A nanobody against a bacterial DUF4911 domain-containing protein

The starting design was a nanobody (VHH) modelled against strands and loops of a bacterial DUF4911 domain-containing protein, which it met with its CDR loops and part of its framework. All structures, and the effect of every edit, were computed rather than measured.

Target sequence: MQVLPEECSVRNYLIDPYQIHYLRFIIEAYPGMAVVSTVDSTLGLVSIAVAPGCESDILQILEAERETLKLSEVDLNS

Starting design: DVQLQESGGGLVQAGGSLRLSCAASGSSISRYIVGWWRQAPGKEREFVARIAAGIPAGLADSVKGRFTISIDSAENTLALQMNRLKPEDTAVYYCFAYRSNYYWGQGTQVTVSS

The predicted pose of the binder on its target:
């Protein structure tokens, strides 16, 4: 039996800072799918670590809320 | 890494306008979240505005409607257009760039007289 490593995928977003709490509320309603970390609350910069296999569901949730959250994905990986 | 140099600060009367510029070197500004913070004498630093290439600007409530932030990728510069200036806008304005670390300019003084 072979145990394969599983990794969360991480995406970074700029968001309206007043909406960070709402983003956490939405994501935490789906336990085990993703974790939101606040990278810089003043900039409105958050990271979302998505469990393997949950990517399409999480992205669909985020797209549904994109306008309300003023959410934009930003590429900070080098 | 990126190096940042602010310019455009000065003395202006209340109600006037001023345009700050931040020149980036060593790297393309479009790779970073960039923006401005300010610090008035005796006060903590205050966020002013941030922007990233292709992403709408975020501005502090205190400056919305009066300040505009923009990137010029061709010139590798960041600008802050400040209109309808008030004495409470008096501060040293610092340009920043963020990607994994923060990079800061040296600051430029803006003074708004009554």
């Amino acid at each position: 039996m072979q145990v394969l490593p599983e990794e969360c995928s991480v995406r970074n977003y700029l968001i309206d800072p007043y909406q960070i709490h709402y983003l956490r509320f939405i994501i935490e309603a789906y336990p085990g799918m993703a974790v939101v970390s606040t990278v810089d609350s003043t900039l409105g910069l958050v990271s979302i670590a998505v469990a393997p296999g949950c990517e399409s569901d999480i992205l669909q949730i985020l797209e549904a809320e994109r306008e309300t959250l003023k959410l934009s994905e930003v590429d900070l990986n080098s | 890494d990126v190096q940042l140099q602010e310019s455009g600060g000065g003395l202006v009367q209340a109600g006037g306008s001023l345009r700050l510029s931040c020149a980036a070197s060593g790297s393309s500004i479009s790779r970073y979240i960039v923006g401005w913070w300010r610090q008035a004498p005796g006060k903590e630093r205050e966020f002013v505005a941030r922007i990233a290439a292709g992403i709408p600007a975020g501005l502090a409530d205190s400056v919305k409607g009066r300040f505009t932030i923009s990137i010029d990728s061709a010139e590798n510069t960041l600008a802050l257009q400040m209109n309808r200036l008030k004495p409470e806008d008096t501060a040293v304005y610092y340009c920043f760039a963020y990607r994994s670390n923060y990079y800061w300019g040296q600051g430029t003084q803006v003074t708004v007289s009554s």

Residues are numbered sequentially along each chain, not by an antibody scheme. In the binder's CDR1, I33 lay against a hydrophobic patch formed by target L14, L45, V74 and L76. In CDR2, R50 rested on target L14 and L43 and hydrogen bonded to the L43 backbone, while I55 touched target L14, S72 and V74. In CDR3, F96 and Y102 met target L43, Y98 met L45, and R99 reached the target's C-terminal tail. Framework W37 and F47 covered target T42, with F47 also touching L43. Binder D61 and Y102 hydrogen bonded to target Y18 and D40, respectively.

Round 1. R50G was predicted to be severely damaging relative to the starting design, which remained the running best. The arginine had lain across target L14 and L43 and bonded to the L43 backbone. Glycine has no side chain for either job, which probably explains the loss, although the variant could not be placed reliably on the target.

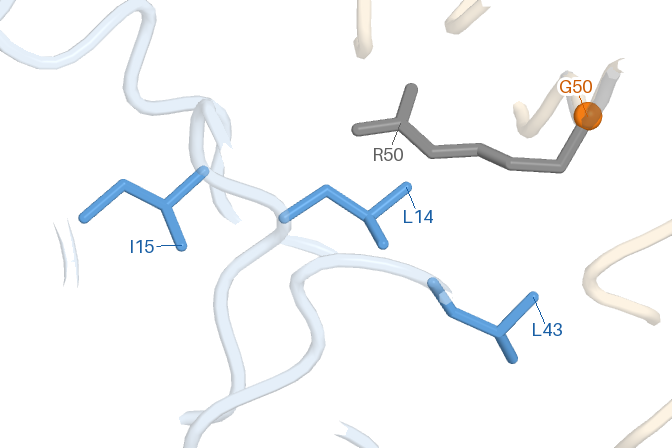
R50G is shown laid onto the earlier design's pose, with the old side chain in gray, the new residue in orange and target L14, I15 and L43 in blue. Each close-up shows one of several predicted models, with close polar atoms joined by dashes; a bond that most other predictions lack is treated as absent in the text.

Round 2. With Y102F, predicted affinity decreased sharply, and the edit was dropped. The tyrosine had leaned on target L43 and hydrogen bonded to D40, whereas the variant had no dependable binding geometry. Phenylalanine removes the hydroxyl while adding nothing in return, so a wholly nonpolar ring of this size may have been insufficient here.

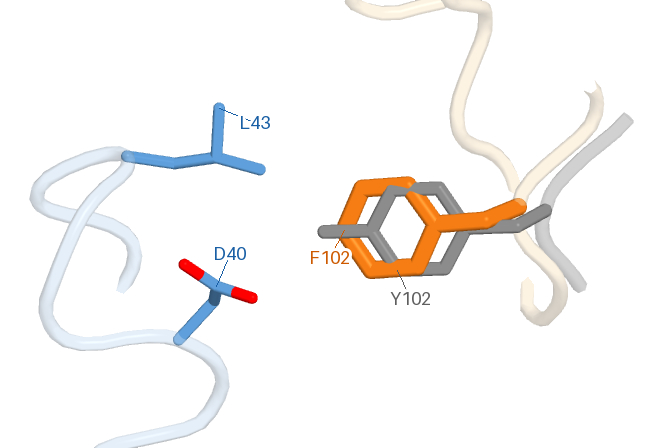
Y102F is shown beside target D40 and L43.

Round 3. I33L ranked worse than the running best and was not kept. Leucine retained contact with target L14, L45 and L76 but lost V74. The two side chains are equal in size and differ in where they branch, which suggests that the patch was sensitive to shape as well as hydrophobicity.

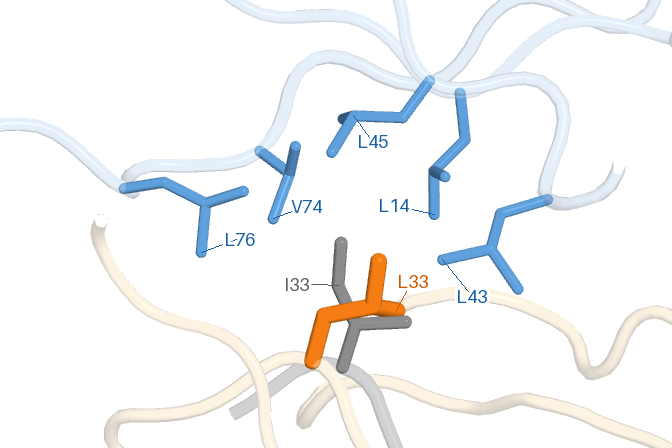
I33L is shown among target L14, L43, L45, V74 and L76.

Round 4. I33V made the modelled interaction much weaker. Valine branches like isoleucine but is one carbon smaller, and it touched only target L14, giving up L45, V74 and L76. It was apparently too short to span the patch, and the binder kept I33.

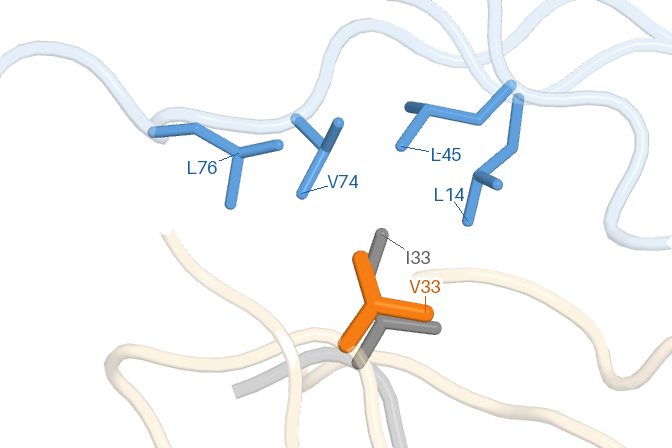
I33V is shown with target L14, L45, V74 and L76.

Round 5. R99F ranked far worse and was discarded. The arginine had bonded to the backbone of target D75 and rested on L76. Phenylalanine touched L76 and S78 but made no such bond, and elsewhere binder I55 lost contact with target L14. A bulky nonpolar ring seemed a poor substitute for a hydrogen-bond donor beside the tail's backbone.

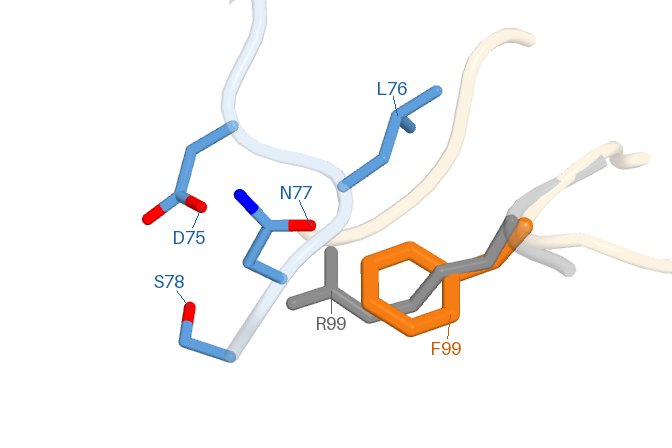
R99F is shown next to target D75, L76, N77 and S78.

Round 6. For R50Y, predicted binding was much weaker, leaving the running best unchanged. No trustworthy pose emerged to compare with arginine's hold on target L14 and L43. Tyrosine is large and can donate a hydrogen bond, but its rigid ring presumably could not reproduce the reach and geometry of the flexible, charged arginine.

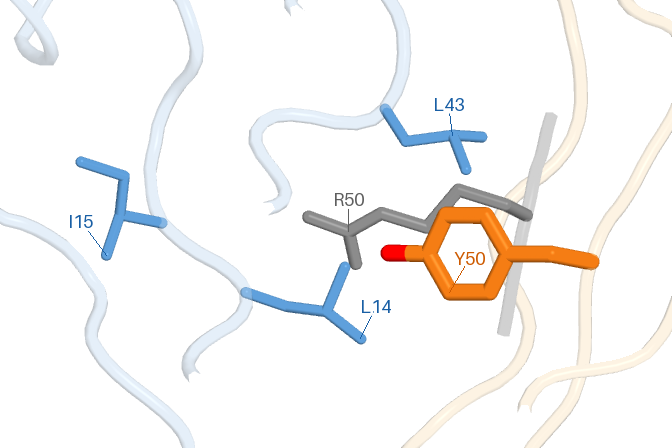
R50Y is shown near target L14, I15 and L43.

Round 7. R50I caused a large decrease in predicted affinity and was rejected. Isoleucine might in principle suit target L14 and L43, but it is short and its side chain cannot bond to the backbone as arginine's did. That explanation remained tentative because the variant's placement was uncertain.

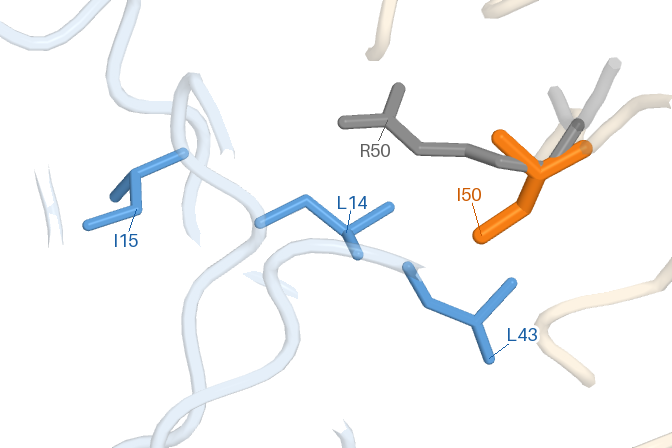
R50I is shown alongside target L14, I15 and L43.

Round 8. R50M was predicted to be highly damaging, so arginine stayed. Methionine resembles the flexible stalk of arginine without its charged, hydrogen-bonding tip, and it too gave no convincing complex. Together, the edits at this position suggested that nonpolar contact with target L14 and L43 was not enough without the guanidinium group.

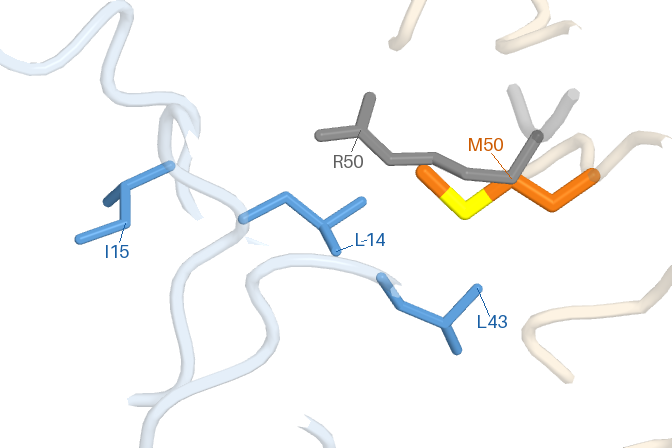
R50M is shown with target L14, I15 and L43.

Round 9. With F96D, the modelled interaction became far weaker, and the edit was set aside. The phenylalanine had pressed against target L43, while the variant could not be positioned with confidence. Aspartate probably both removed nonpolar cover from that leucine and introduced a charge that would be costly to bury.

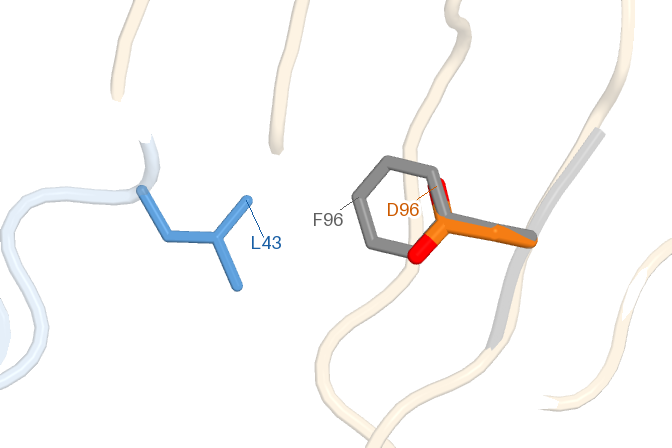
F96D is shown laid onto the earlier design's pose, beside target L43.

Round 10. R99S decreased predicted affinity and was not carried forward. Serine only grazed target L76 and S78, and the bond to the D75 backbone was gone, most likely because the side chain was too short. The penalty was milder than for phenylalanine, suggesting that a small polar residue disturbed the site less than a large nonpolar one.

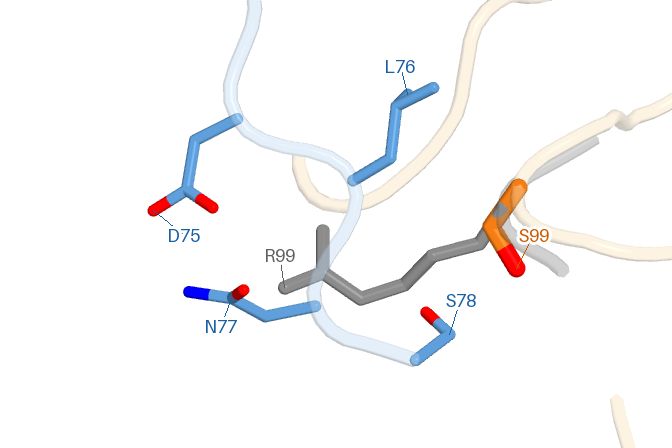
R99S is shown near target D75, L76, N77 and S78.

Round 11. R99L ranked far worse than the running best, which was still the starting design. Leucine preserved contact with target L76 but lost the hydrogen bond to the D75 backbone. As with phenylalanine, hydrophobic contact with the tail did not appear to make up for the missing polar interaction.

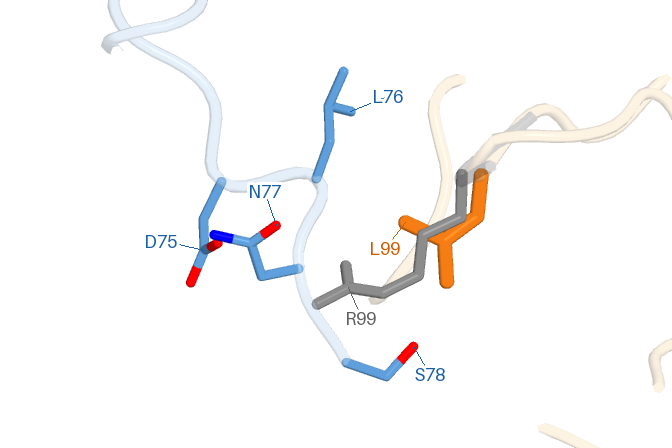
R99L is shown beside target D75, L76, N77 and S78.

Round 12. I55T was predicted to be advantageous, and this variant became the running best. Isoleucine had touched target L14, S72 and V74, whereas threonine touched only S72. Binder K64 also came close to target K70, a pairing of like charges that is normally unfavorable. A smaller, polar residue may suit the neighborhood of a serine, but the contacts did not explain the gain.

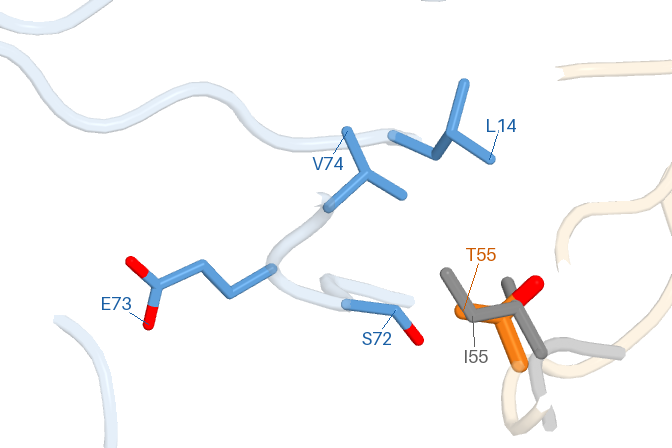
I55T is shown with target L14, S72, E73 and V74.

Round 13. I33R, made on the design carrying T55, left predicted binding much weaker and was dropped. In that running best, binder I33 sat against target L14, L45 and L76, but with arginine no reliable arrangement was found. A long, charged side chain was probably incompatible with this cluster of leucines.

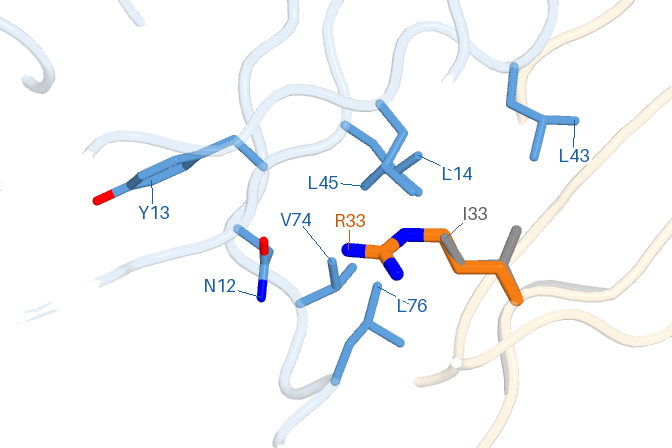
I33R is shown laid onto the earlier design's pose, among target residues including L14, L43, L45, V74 and L76.

Round 14. R99G weakened the modelled interaction, and the running best stood. Glycine made only glancing contact with target L76 and no bond to the D75 backbone. This fitted the earlier pattern, in which every replacement lost that bond but small residues cost less than bulky hydrophobic ones.

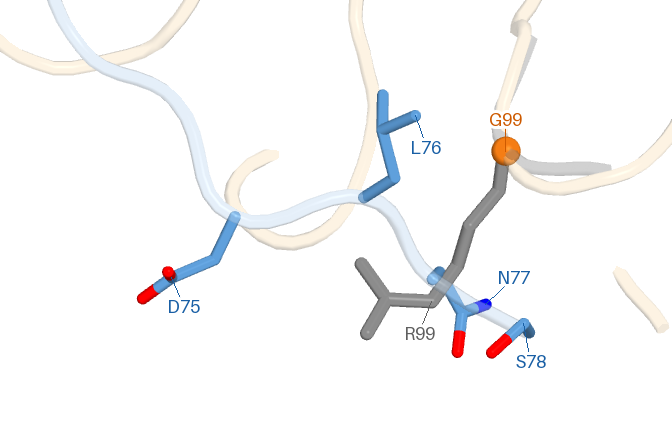
R99G is shown alongside target D75, L76, N77 and S78.

Round 15. Y102W was predicted to be tolerated, ranking about level with the running best, and was not adopted. Tryptophan stayed against target L43 without the hydrogen bond to D40, and binder K64 was no longer close to target K70. The D40 bond therefore seemed dispensable in this variant. The larger ring or the relief of charge repulsion may have provided compensation that was missing with Y102F.

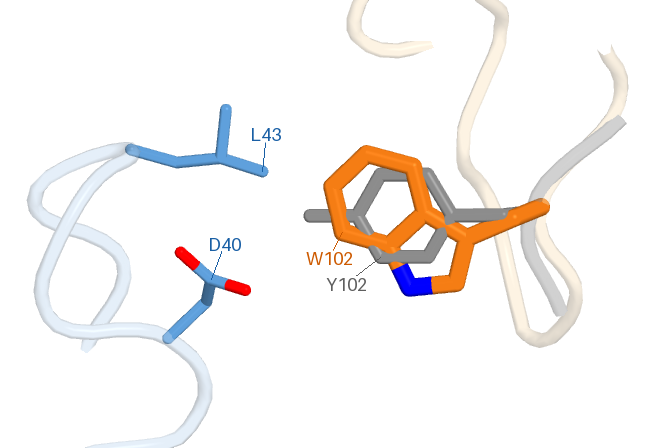
Y102W is shown next to target D40 and L43.

Round 16. With G58F, predicted affinity increased, and the edit joined I55T in the running best. The glycine, in CDR2, had made no consistent contact with the target, whereas phenylalanine settled against target P17. Aromatic rings often stack well on proline, so the gain plausibly came from extending the interface over this loop.

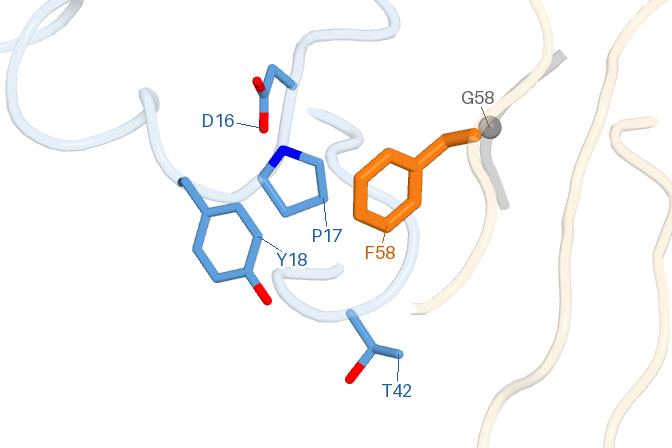
G58F is shown with target D16, P17, Y18 and T42.

The best design overall was I55T+G58F. It ranked far better than the starting design, and its interface was predicted with confidence.

Final design: DVQLQESGGGLVQAGGSLRLSCAASGSSISRYIVGWWRQAPGKEREFVARIAAGTPAFLADSVKGRFTISIDSAENTLALQMNRLKPEDTAVYYCFAYRSNYYWGQGTQVTVSS

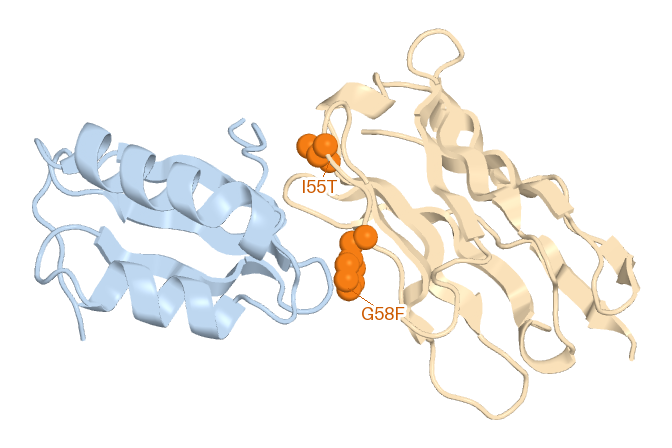
The whole final complex is shown with the target in pale blue, the binder in pale orange and the side chains changed by I55T+G58F as orange spheres.

Overall, the predictions favored a binder that covered the target's leucines and hydrogen bonded to the backbone beside them. Binder position 33 did best with isoleucine against target L14, L45 and L76. Arginine was preferred at 50, where in the final model it lay on target L14 and L43 and bonded to the backbone of I15 and L43. It was also preferred at 99, where it lay on target L76 and bonded to the backbone of D75 and N77. Around target L43, the predictions supported phenylalanine at binder position 96 and tyrosine or tryptophan at 102. They also favored threonine at 55 beside target S72 and phenylalanine at 58 on target P17. Binder W37, F47, D61 and Y98 contributed contacts but were never varied. The changes to avoid, on these predictions, were replacing either arginine (at 99, especially with a bulky hydrophobic residue), shortening or reshaping I33, reducing Y102 to phenylalanine, and placing charge against the target's leucines from position 33 or 96.